# Two helices against an HNH endonuclease

## The starting pose

The target is an HNH endonuclease from Bacillota, a member of a family of DNA-cutting enzymes; the chain shown may be only one domain of it.

Target sequence: MAGPAPSWKGGCVDIEQKWREAQAIQQKLLEKEQERRHKPIPKAVRKQVYEKYDGHCAYCGRPIAYKDMQVDHIKAKYVGGADELDNYNPACRMCNFYKGTMDIDHFRDQLKLVRDRLHKVYIYRLSLAYGLIKEKDNDIEFYFEKCNKGE

The binder is a 63-residue minibinder.

Starting design: GPTIEEKKKLLRRANDYRLKSLDNMAEFPTDRGEMTDEEAEEIIDKAVDALFMREKLMEAISQ

Predicted complex (target, then binder):
Amino acid sequence: MAGPAPSWKGGCVDIEQKWREAQAIQQKLLEKEQERRHKPIPKAVRKQVYEKYDGHCAYCGRPIAYKDMQVDHIKAKYVGGADELDNYNPACRMCNFYKGTMDIDHFRDQLKLVRDRLHKVYIYRLSLAYGLIKEKDNDIEFYFEKCNKGE
Amino acid sequence: GPTIEEKKKLLRRANDYRLKSLDNMAEFPTDRGEMTDEEAEEIIDKAVDALFMREKLMEAISQ
């Protein structure tokens, strides 16, 4: 028999403690990723990014306070994305966090799956059953795509 | 090391694992009362396994 497995794998009877340990692993990996990629952007470029969609998130279209804007790489540096204005979009924290290093098409594909993921959540199913929420069959269209149609 | 096209495929898979882990971890507290301990443990294990799979893929991208 091999030595004892890590406490977060098998045999653990304290589910809530196991959950807290999983969250700690997640948080540590997230912090490692952020430290590795954190890179300041010149103030003038940051302002240009903000003005690109008139102070709105390029993806969901919500207005963003300038201090809260995240600068998203449209094409990730891992796959050859450049550090330049044409490869930047303004994003709210929510969209930036979820998109991460996905390209636009992949981000759209993942958003299309969100409703199926919600159907696995107990409280979401209750909300539907009691008519507290209603689902819509919307296509995923980003704010920047809507703006480009106006051209 | 991997080509740009190989990096794109690895990065796509890495993000799929990242989102799988996020979904499982974000949903756990709201569903806990509906789950058996066995179901809860499986969700936690799947979330952690997805985190490690993502790290493995990111390491491969960096070679």

It sat on the target as two helices. Binder helix 1 ran from the loop residues around V79 and T101, past F97 and Y98, to W19 and Y122. Helix 2 followed the target's long helix, from I15 and K18 up to E33, and finished near Y78. Greasy side chains filled the middle, with charged ones around them.

All of this, poses and binding outcomes alike, came out of a structure prediction model; nothing was measured in a laboratory. Each design was compared with the best so far, the baseline, and replaced it only if it was predicted to bind better.

## Position 15 and the far end of helix 2

The first design carried N15Q, D31E and D49N. On helix 1, N15 hydrogen-bonded to the target's T101 and packed against M102, while D31 only grazed Y122. D49, on helix 2, touched nothing steadily. Binding after these swaps was predicted to be worse than that of the baseline, which stayed. Q15 kept both of N15's contacts and E31 lost its graze. The contacts don't explain the drop, though a longer side chain may have suited that spot less well.

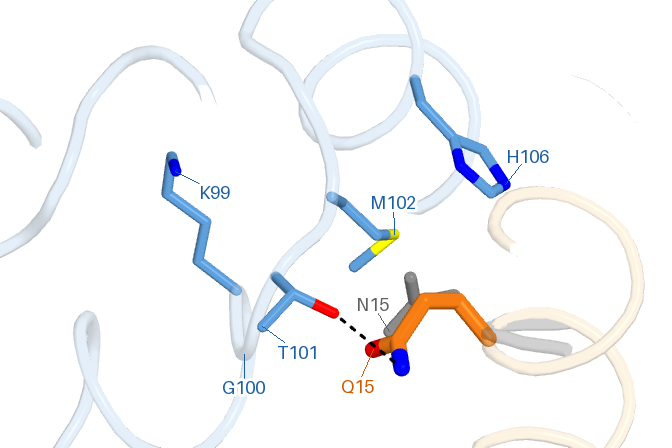
N15Q beside the target's T101 and M102, with the old side chain in gray, the new one in orange and target residues in blue. These views use one predicted model apiece and draw its polar contacts as dashes; only those that persist from model to model count as bonds in the text.

Next came E27Q, R54W and S62R. E27 brushed V121, R54 formed a salt bridge with the target's E33, and S62 had no steady contact. Predicted binding of the target improved, and this design became the baseline. W54 now lay against L29, L30 and E33, R62 paired with E33 and packed along R36 despite the like charge, and Q27 packed on K120. A likely reason is that tryptophan added greasy surface while R62 kept E33 paired, but the three swaps came together.

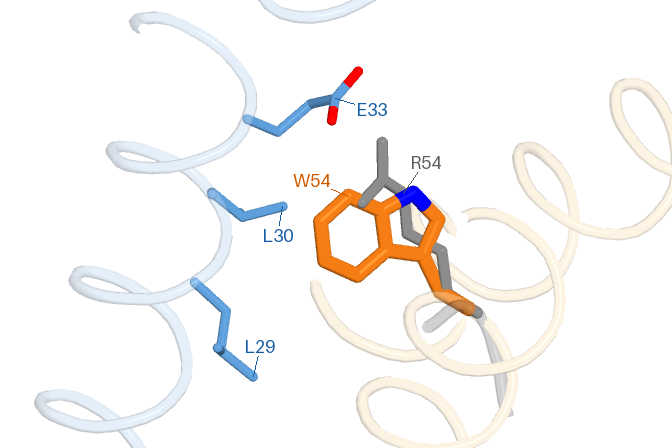
R54W beside the target's L29, L30 and E33.

## Helix 1 across the loops and F97 to K99

The next design held I4V, N15H and R18I. I4 packed on V79, and N15 still held T101 and M102. R18's side chain hydrogen-bonded to the backbone of F97, Y98 and K99 and rested on L30. This binder was predicted to bind much more weakly than the baseline, which stood. The model gave no placement it trusted, so there were no new contacts to read. Isoleucine cannot make arginine's hydrogen bonds, which may be part of the story.

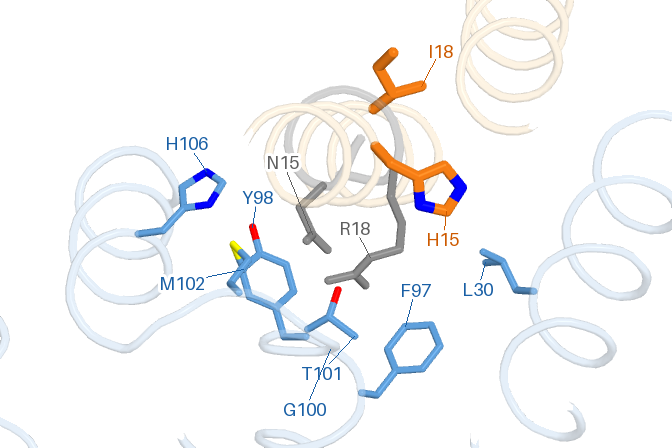
R18I and N15H laid onto the earlier design's pose, near the target's F97, Y98, T101 and M102.

Then I4F, L11N and R18S. I4 and R18 were as just described; L11 packed on Y78, V79 and T101. Through these swaps the binder's predicted affinity for the target fell steeply, and the baseline held. F4 still met V79, and N11 hydrogen-bonded to T101 but let go of Y78. S18 reached nothing steadily, and R12's salt bridge with D109 disappeared too. Serine is probably too short to stand in for arginine here.

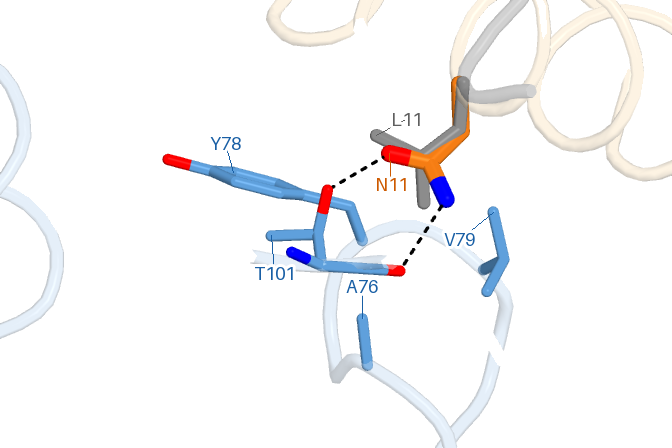
L11N beside the target's A76, Y78, V79 and T101.

Re: R12Y, F28W and D45Q. R12 packed on H106 and paired with D109, F28 packed on I15 and W19, and D45 formed a salt bridge with K18. This binder was predicted to bind the target about as tightly as the baseline, which was kept. Y12 held H106 without the charge pair, Q45 only skimmed P6 and W8, and W28 covered I15, E16 and W19. The extra aromatic surface may have offset two lost salt bridges.

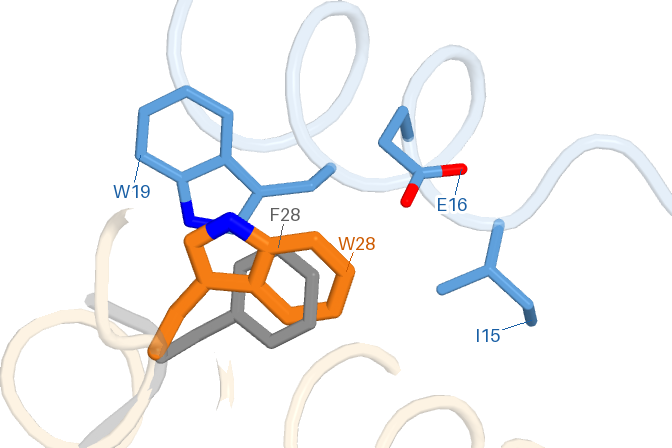
F28W beside the target's I15, E16 and W19.

The following design took L11Y, L22F and R32F. L11 covered Y78, V79 and T101, L22 packed on F97, and R32 just grazed I15 and Y122. Binding was predicted to be worse than the baseline's, so nothing carried forward. Yet contacts grew: Y11 added A76, F22 added Q26 and L30, and F32 packed on I15 and E16. Meanwhile R18 lost L30, and S21 lost its backbone hydrogen bond to Q26. Perhaps the added bulk disturbed its neighbors; the contacts alone don't settle it.

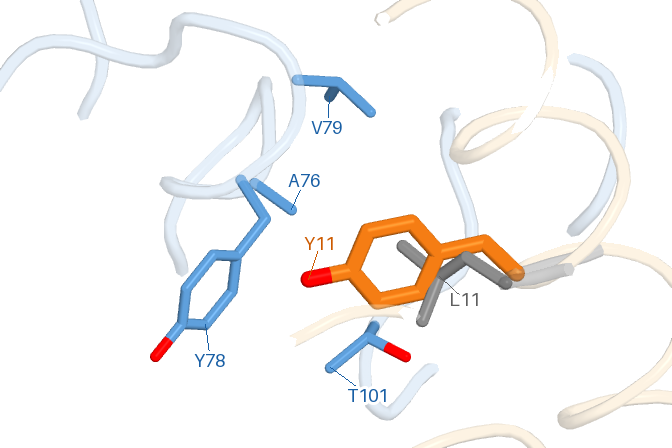
L11Y beside the target's A76, Y78, V79 and T101.

## Both helices along the target's long helix

Now K8E, L51G and E55K. K8 packed on V79 with the like-charged K75 nearby, L51 filled in against I25, Q26 and L29, and E55 packed on L29. Predicted binding of the target deteriorated, and the baseline stayed. E8 kept V79 and K55 kept L29, but G51 barely reached L29. Glycine has no side chain to fill the space leucine left, a plausible cause.

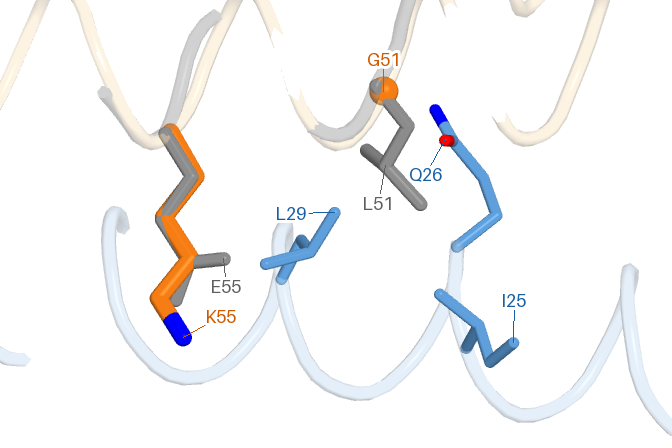
L51G and E55K beside the target's I25, Q26 and L29.

The next set was N15V, F28V and I44Y. N15 held T101 and M102, F28 packed on I15 and W19, and I44 on K18 and W19. This binder was predicted to bind far more weakly than the baseline, which remained. Again the model offered no pose worth reading. Valine cannot form asparagine's hydrogen bond to T101, one possible factor among three swaps.

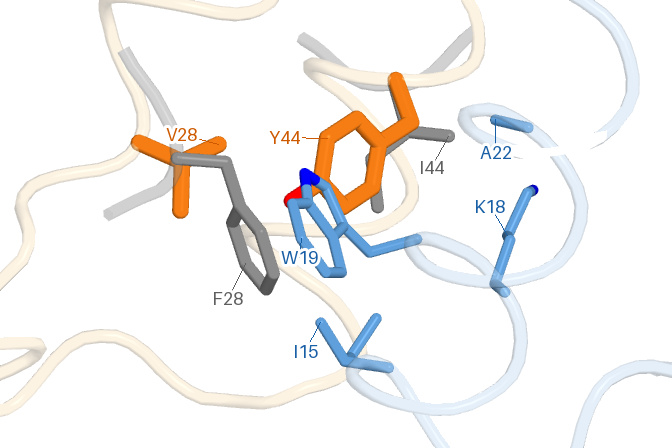
I44Y and F28V laid onto the earlier design's pose, near the target's I15, K18, W19 and A22.

After that, L11Q, L19Q and I61L. L11 packed on Y78, V79 and T101, L19 on Y98, M102 and Q110, and I61 on Y78. With these swaps in place, predicted affinity held roughly steady, and the baseline was kept. Q11 gave up Y78, while L61 kept it. Q19 dropped M102 but gained a hydrogen bond to Y98, which may have paid for some of the lost packing.

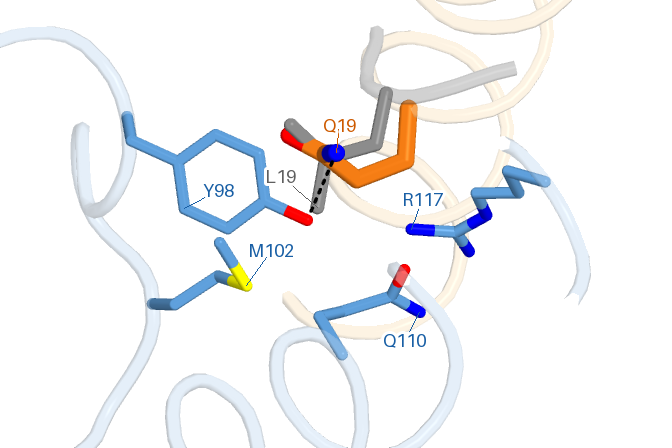
L19Q beside the target's Y98, M102, Q110 and R117.

Re: N15T, M25N and R62E. N15 had its usual T101 and M102, M25 packed on W19, A22 and Q23, and R62 paired with E33 and lay along R36. This binder was predicted to bind the target much more loosely, so the baseline stood. No reliable pose came back. Asparagine is a polar replacement for greasy methionine against W19 and A22, which may have contributed.

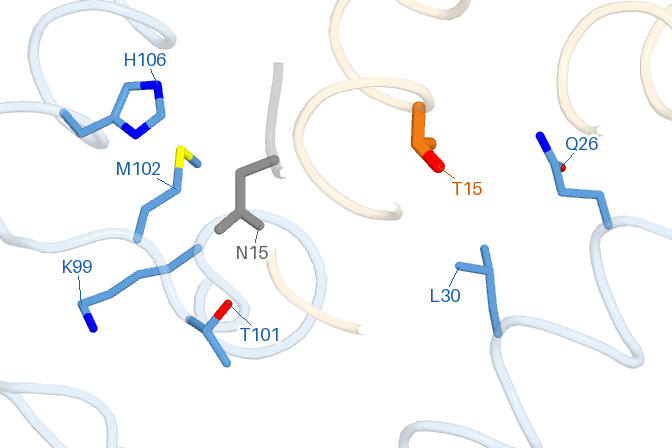
N15T laid onto the earlier design's pose, near the target's T101 and M102.

Next, I44L, L51S and E55K. I44 packed on K18 and W19, L51 on I25, Q26 and L29, and E55 on L29. Binding was predicted to be about on par with the baseline's, and the baseline didn't change. L44 and K55 kept their predecessors' contacts, while S51 only skimmed its three. E34 gained a salt bridge with R125, which may have helped cover the loss.

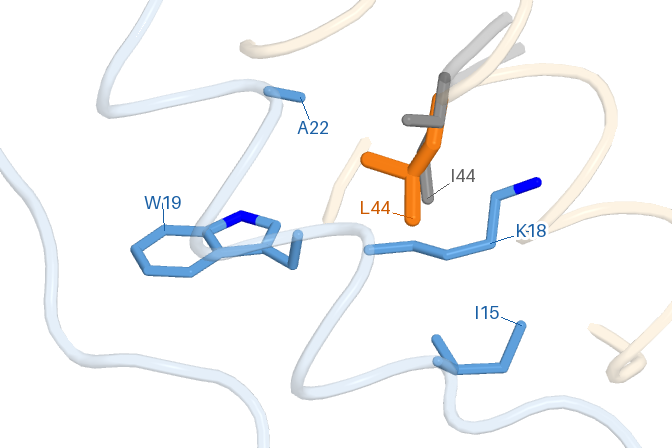
I44L beside the target's I15, K18, W19 and A22.

## The end of helix 1 and the middle of helix 2

This design brought A26K, D31A and V48L. A26 brushed V121, D31 packed on Y122, and V48 packed on A22. Predicted binding of the target improved, and this became the baseline. K26 had no steady contact, A31 only grazed K120, and L48 stayed on A22. Elsewhere, L22 picked up L30, T30 packed on V121, and M25 exchanged its packing on W19 for a backbone hydrogen bond to it. Leucine's slightly larger greasy surface may have helped, but the contacts explain the gain only in part.

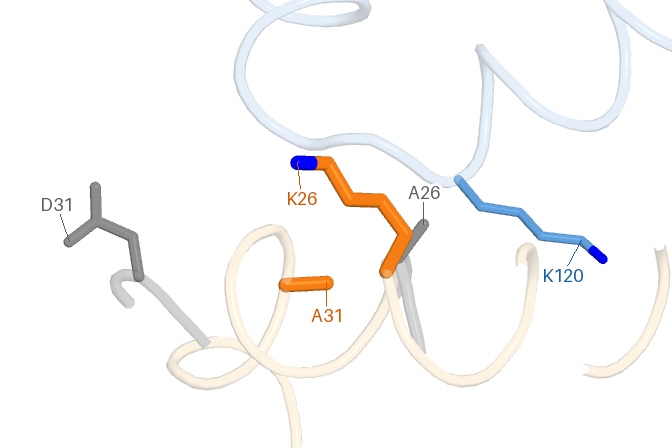
D31A and A26K near the target's K120, with the old binder laid onto the new pose.

Then F28G, R32K and L51A. F28 packed on I15, E16 and W19, R32 formed a salt bridge with E16, and L51 covered I25, Q26 and L29. This binder was predicted to bind more weakly than the baseline, which stayed. G28 barely touched W19, A51 barely touched L29, and K32 lost E16. Cutting down two large greasy side chains is the likeliest cause.

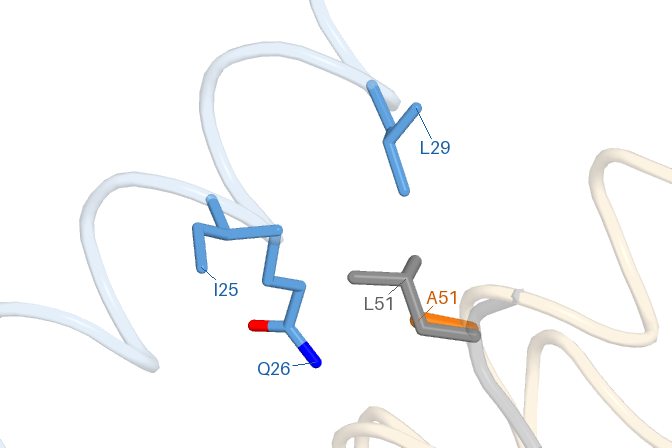
L51A beside the target's I25, Q26 and L29.

Now T30A, L51S and R62Y. T30 packed on V121 and shared a backbone-to-backbone hydrogen bond with Y122, L51 held its three residues, and R62 held E33 and R36. Through these swaps predicted affinity fell, and the baseline was kept. A30 and S51 were left with glancing contacts. Y62 packed on R36 and Y78, but an uncharged tyrosine cannot replace the salt bridge with E33, a probable cost.

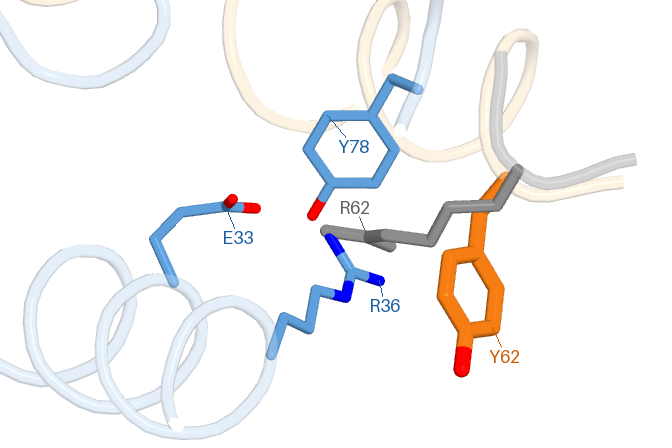
R62Y beside the target's E33, R36 and Y78.

Re: I4Y, E41Y and M58F. I4 packed on V79, E41 packed on V13 and K18 with a salt bridge to K18, and M58 packed on Y78. This binder was predicted to bind the target far more loosely, and the baseline stood. Still, Y4 gained a hydrogen bond to K75, Y41 spread over W8, I15 and K18, and F58 added E33. Losing the charge pair with K18 may have hurt, but the contacts don't account for so large a fall.

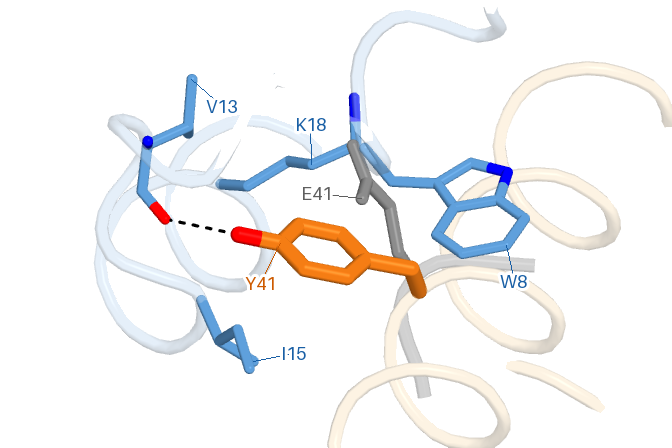
E41Y beside the target's W8, V13, I15 and K18.

The next design had T30A, L48I and L51S. T30 touched V121 and Y122 as before, L48 packed on A22, and L51 on I25, Q26 and L29. Binding was predicted to be worse than the baseline's, so the baseline remained. A30 kept V121 and I48 kept A22, while S51 merely skimmed its neighbors. Small, polar serine in leucine's place is a plausible partial reason.

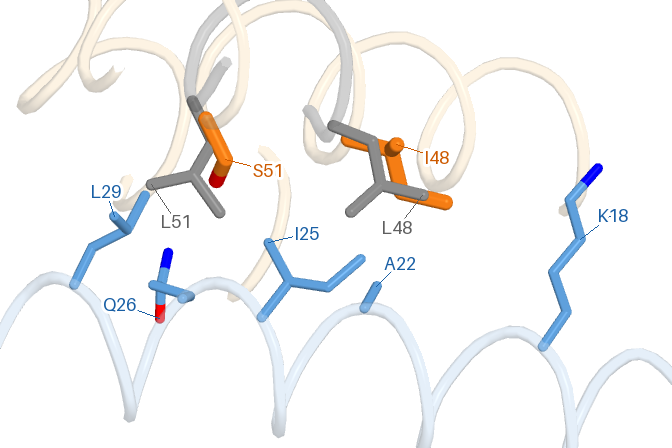
L51S and L48I beside the target's A22, I25, Q26 and L29.

## Loop contacts and charged edges

Then N15D, Q27M and M58S. N15 held T101 and M102, Q27 packed on K120, and M58 on Y78. Predicted binding of the target deteriorated, and the baseline stayed. D15 kept T101 and added a hydrogen bond to the backbone of M102, and M27 added V121. S58 lost Y78, as did L11. Serine's small size at 58 probably cost some packing.

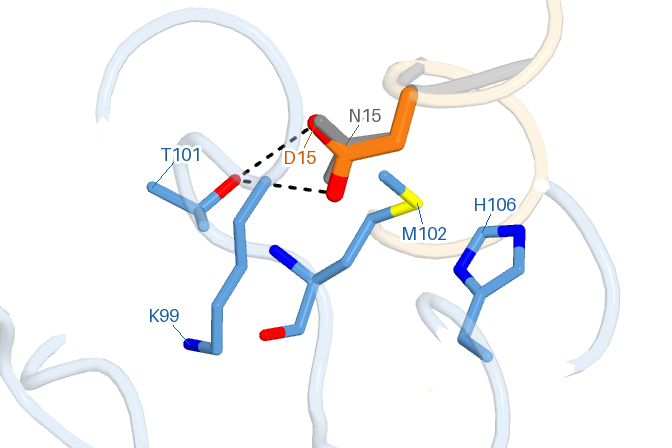
N15D beside the target's T101 and M102.

Next, K8E, D16P and R32P. K8 packed on V79, D16 hydrogen-bonded to H106 and Q110, and R32 paired with E16. This binder was predicted to bind far more weakly than the baseline, which was kept. The model had no confidence in any placement. Proline disrupts helices, and two of them in helix 1 likely did so here.

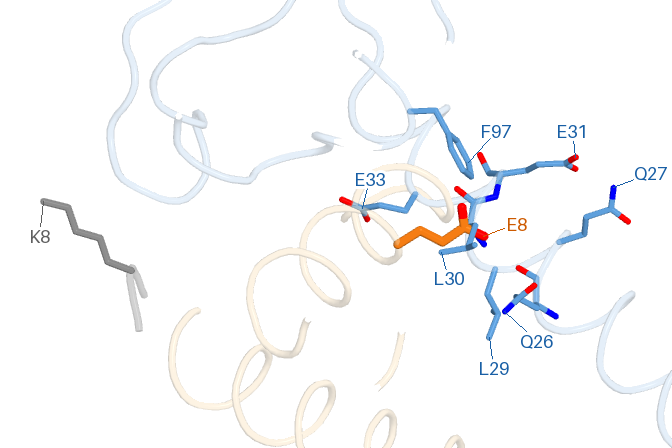
K8E laid onto the earlier design's pose, near the target's L29, L30 and F97.

Last came D45E, I61N and R62H. D45 paired with K18, I61 packed on Y78, and R62 held E33 and R36. With these swaps, predicted affinity dropped sharply, and the baseline was unchanged. E45 lost its hold on K18 despite keeping the charge. N61 gained a hydrogen bond to Y78, and H62 one to R36, but E33 lost its partner at 62. The two missing salt bridges probably mattered.

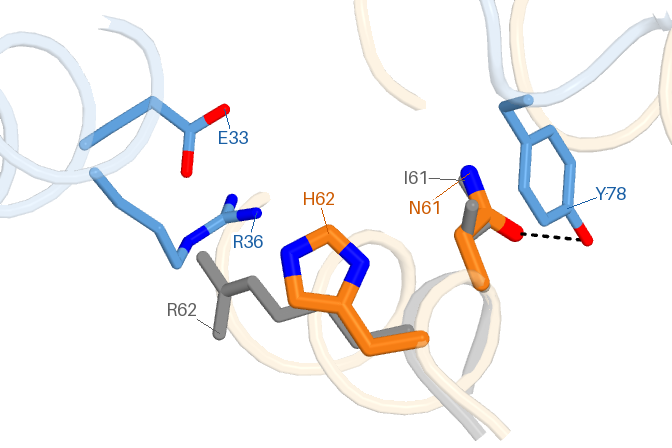
R62H and I61N beside the target's E33, R36 and Y78.

## The final design

The overall best was the design with A26K, D31A and V48L, built on E27Q, R54W and S62R. It was predicted to bind far better than the starting design, with a confident pose.

Final sequence: GPTIEEKKKLLRRANDYRLKSLDNMKQFPTARGEMTDEEAEEIIDKALDALFMWEKLMEAIRQ

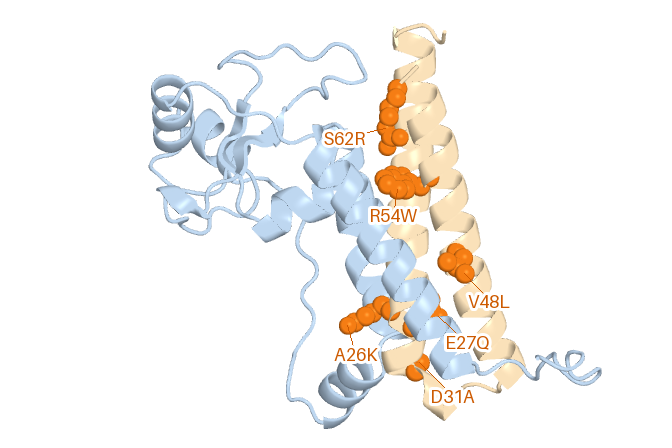
The whole final complex, with the target in pale blue, the binder in pale orange and the side chains that differ from the start as orange spheres.

## What this target wants from a binder

Swaps always came in threes, so these lessons describe what the predictions favored, not proven single causes.

Along the target's long helix, they favored greasy bulk: F28 or tryptophan on I15 and W19, leucine at 48 on A22, and W54 on L29 and L30. L51 suited I25, Q26 and L29; serine there broke even once, but glycine, alanine and serine otherwise appeared in weaker designs. M58 fit Y78 better than serine or phenylalanine seemed to.

Near the loops, they favored N15 and R18. All five replacements at 15 sat in weaker designs, even those that kept the T101 hydrogen bond. Both replacements at 18 came with large losses, which fits a need for a long, hydrogen-bonding side chain. Positions 11 and 19 were more forgiving, since glutamine at both broke even.

At the edges, the predictions favored a positive charge at 62, facing E33, and arginine at 32, near E16. Acids at 41 and 45 suited K18, although glutamine at 45 was tolerated in one combination.

What to avoid, as far as the predictions go: proline inside helix 1, glycine or other small residues where the long helix needs covering, and the assumption that more contacts mean tighter binding. Several designs gained contacts and were still predicted to bind worse.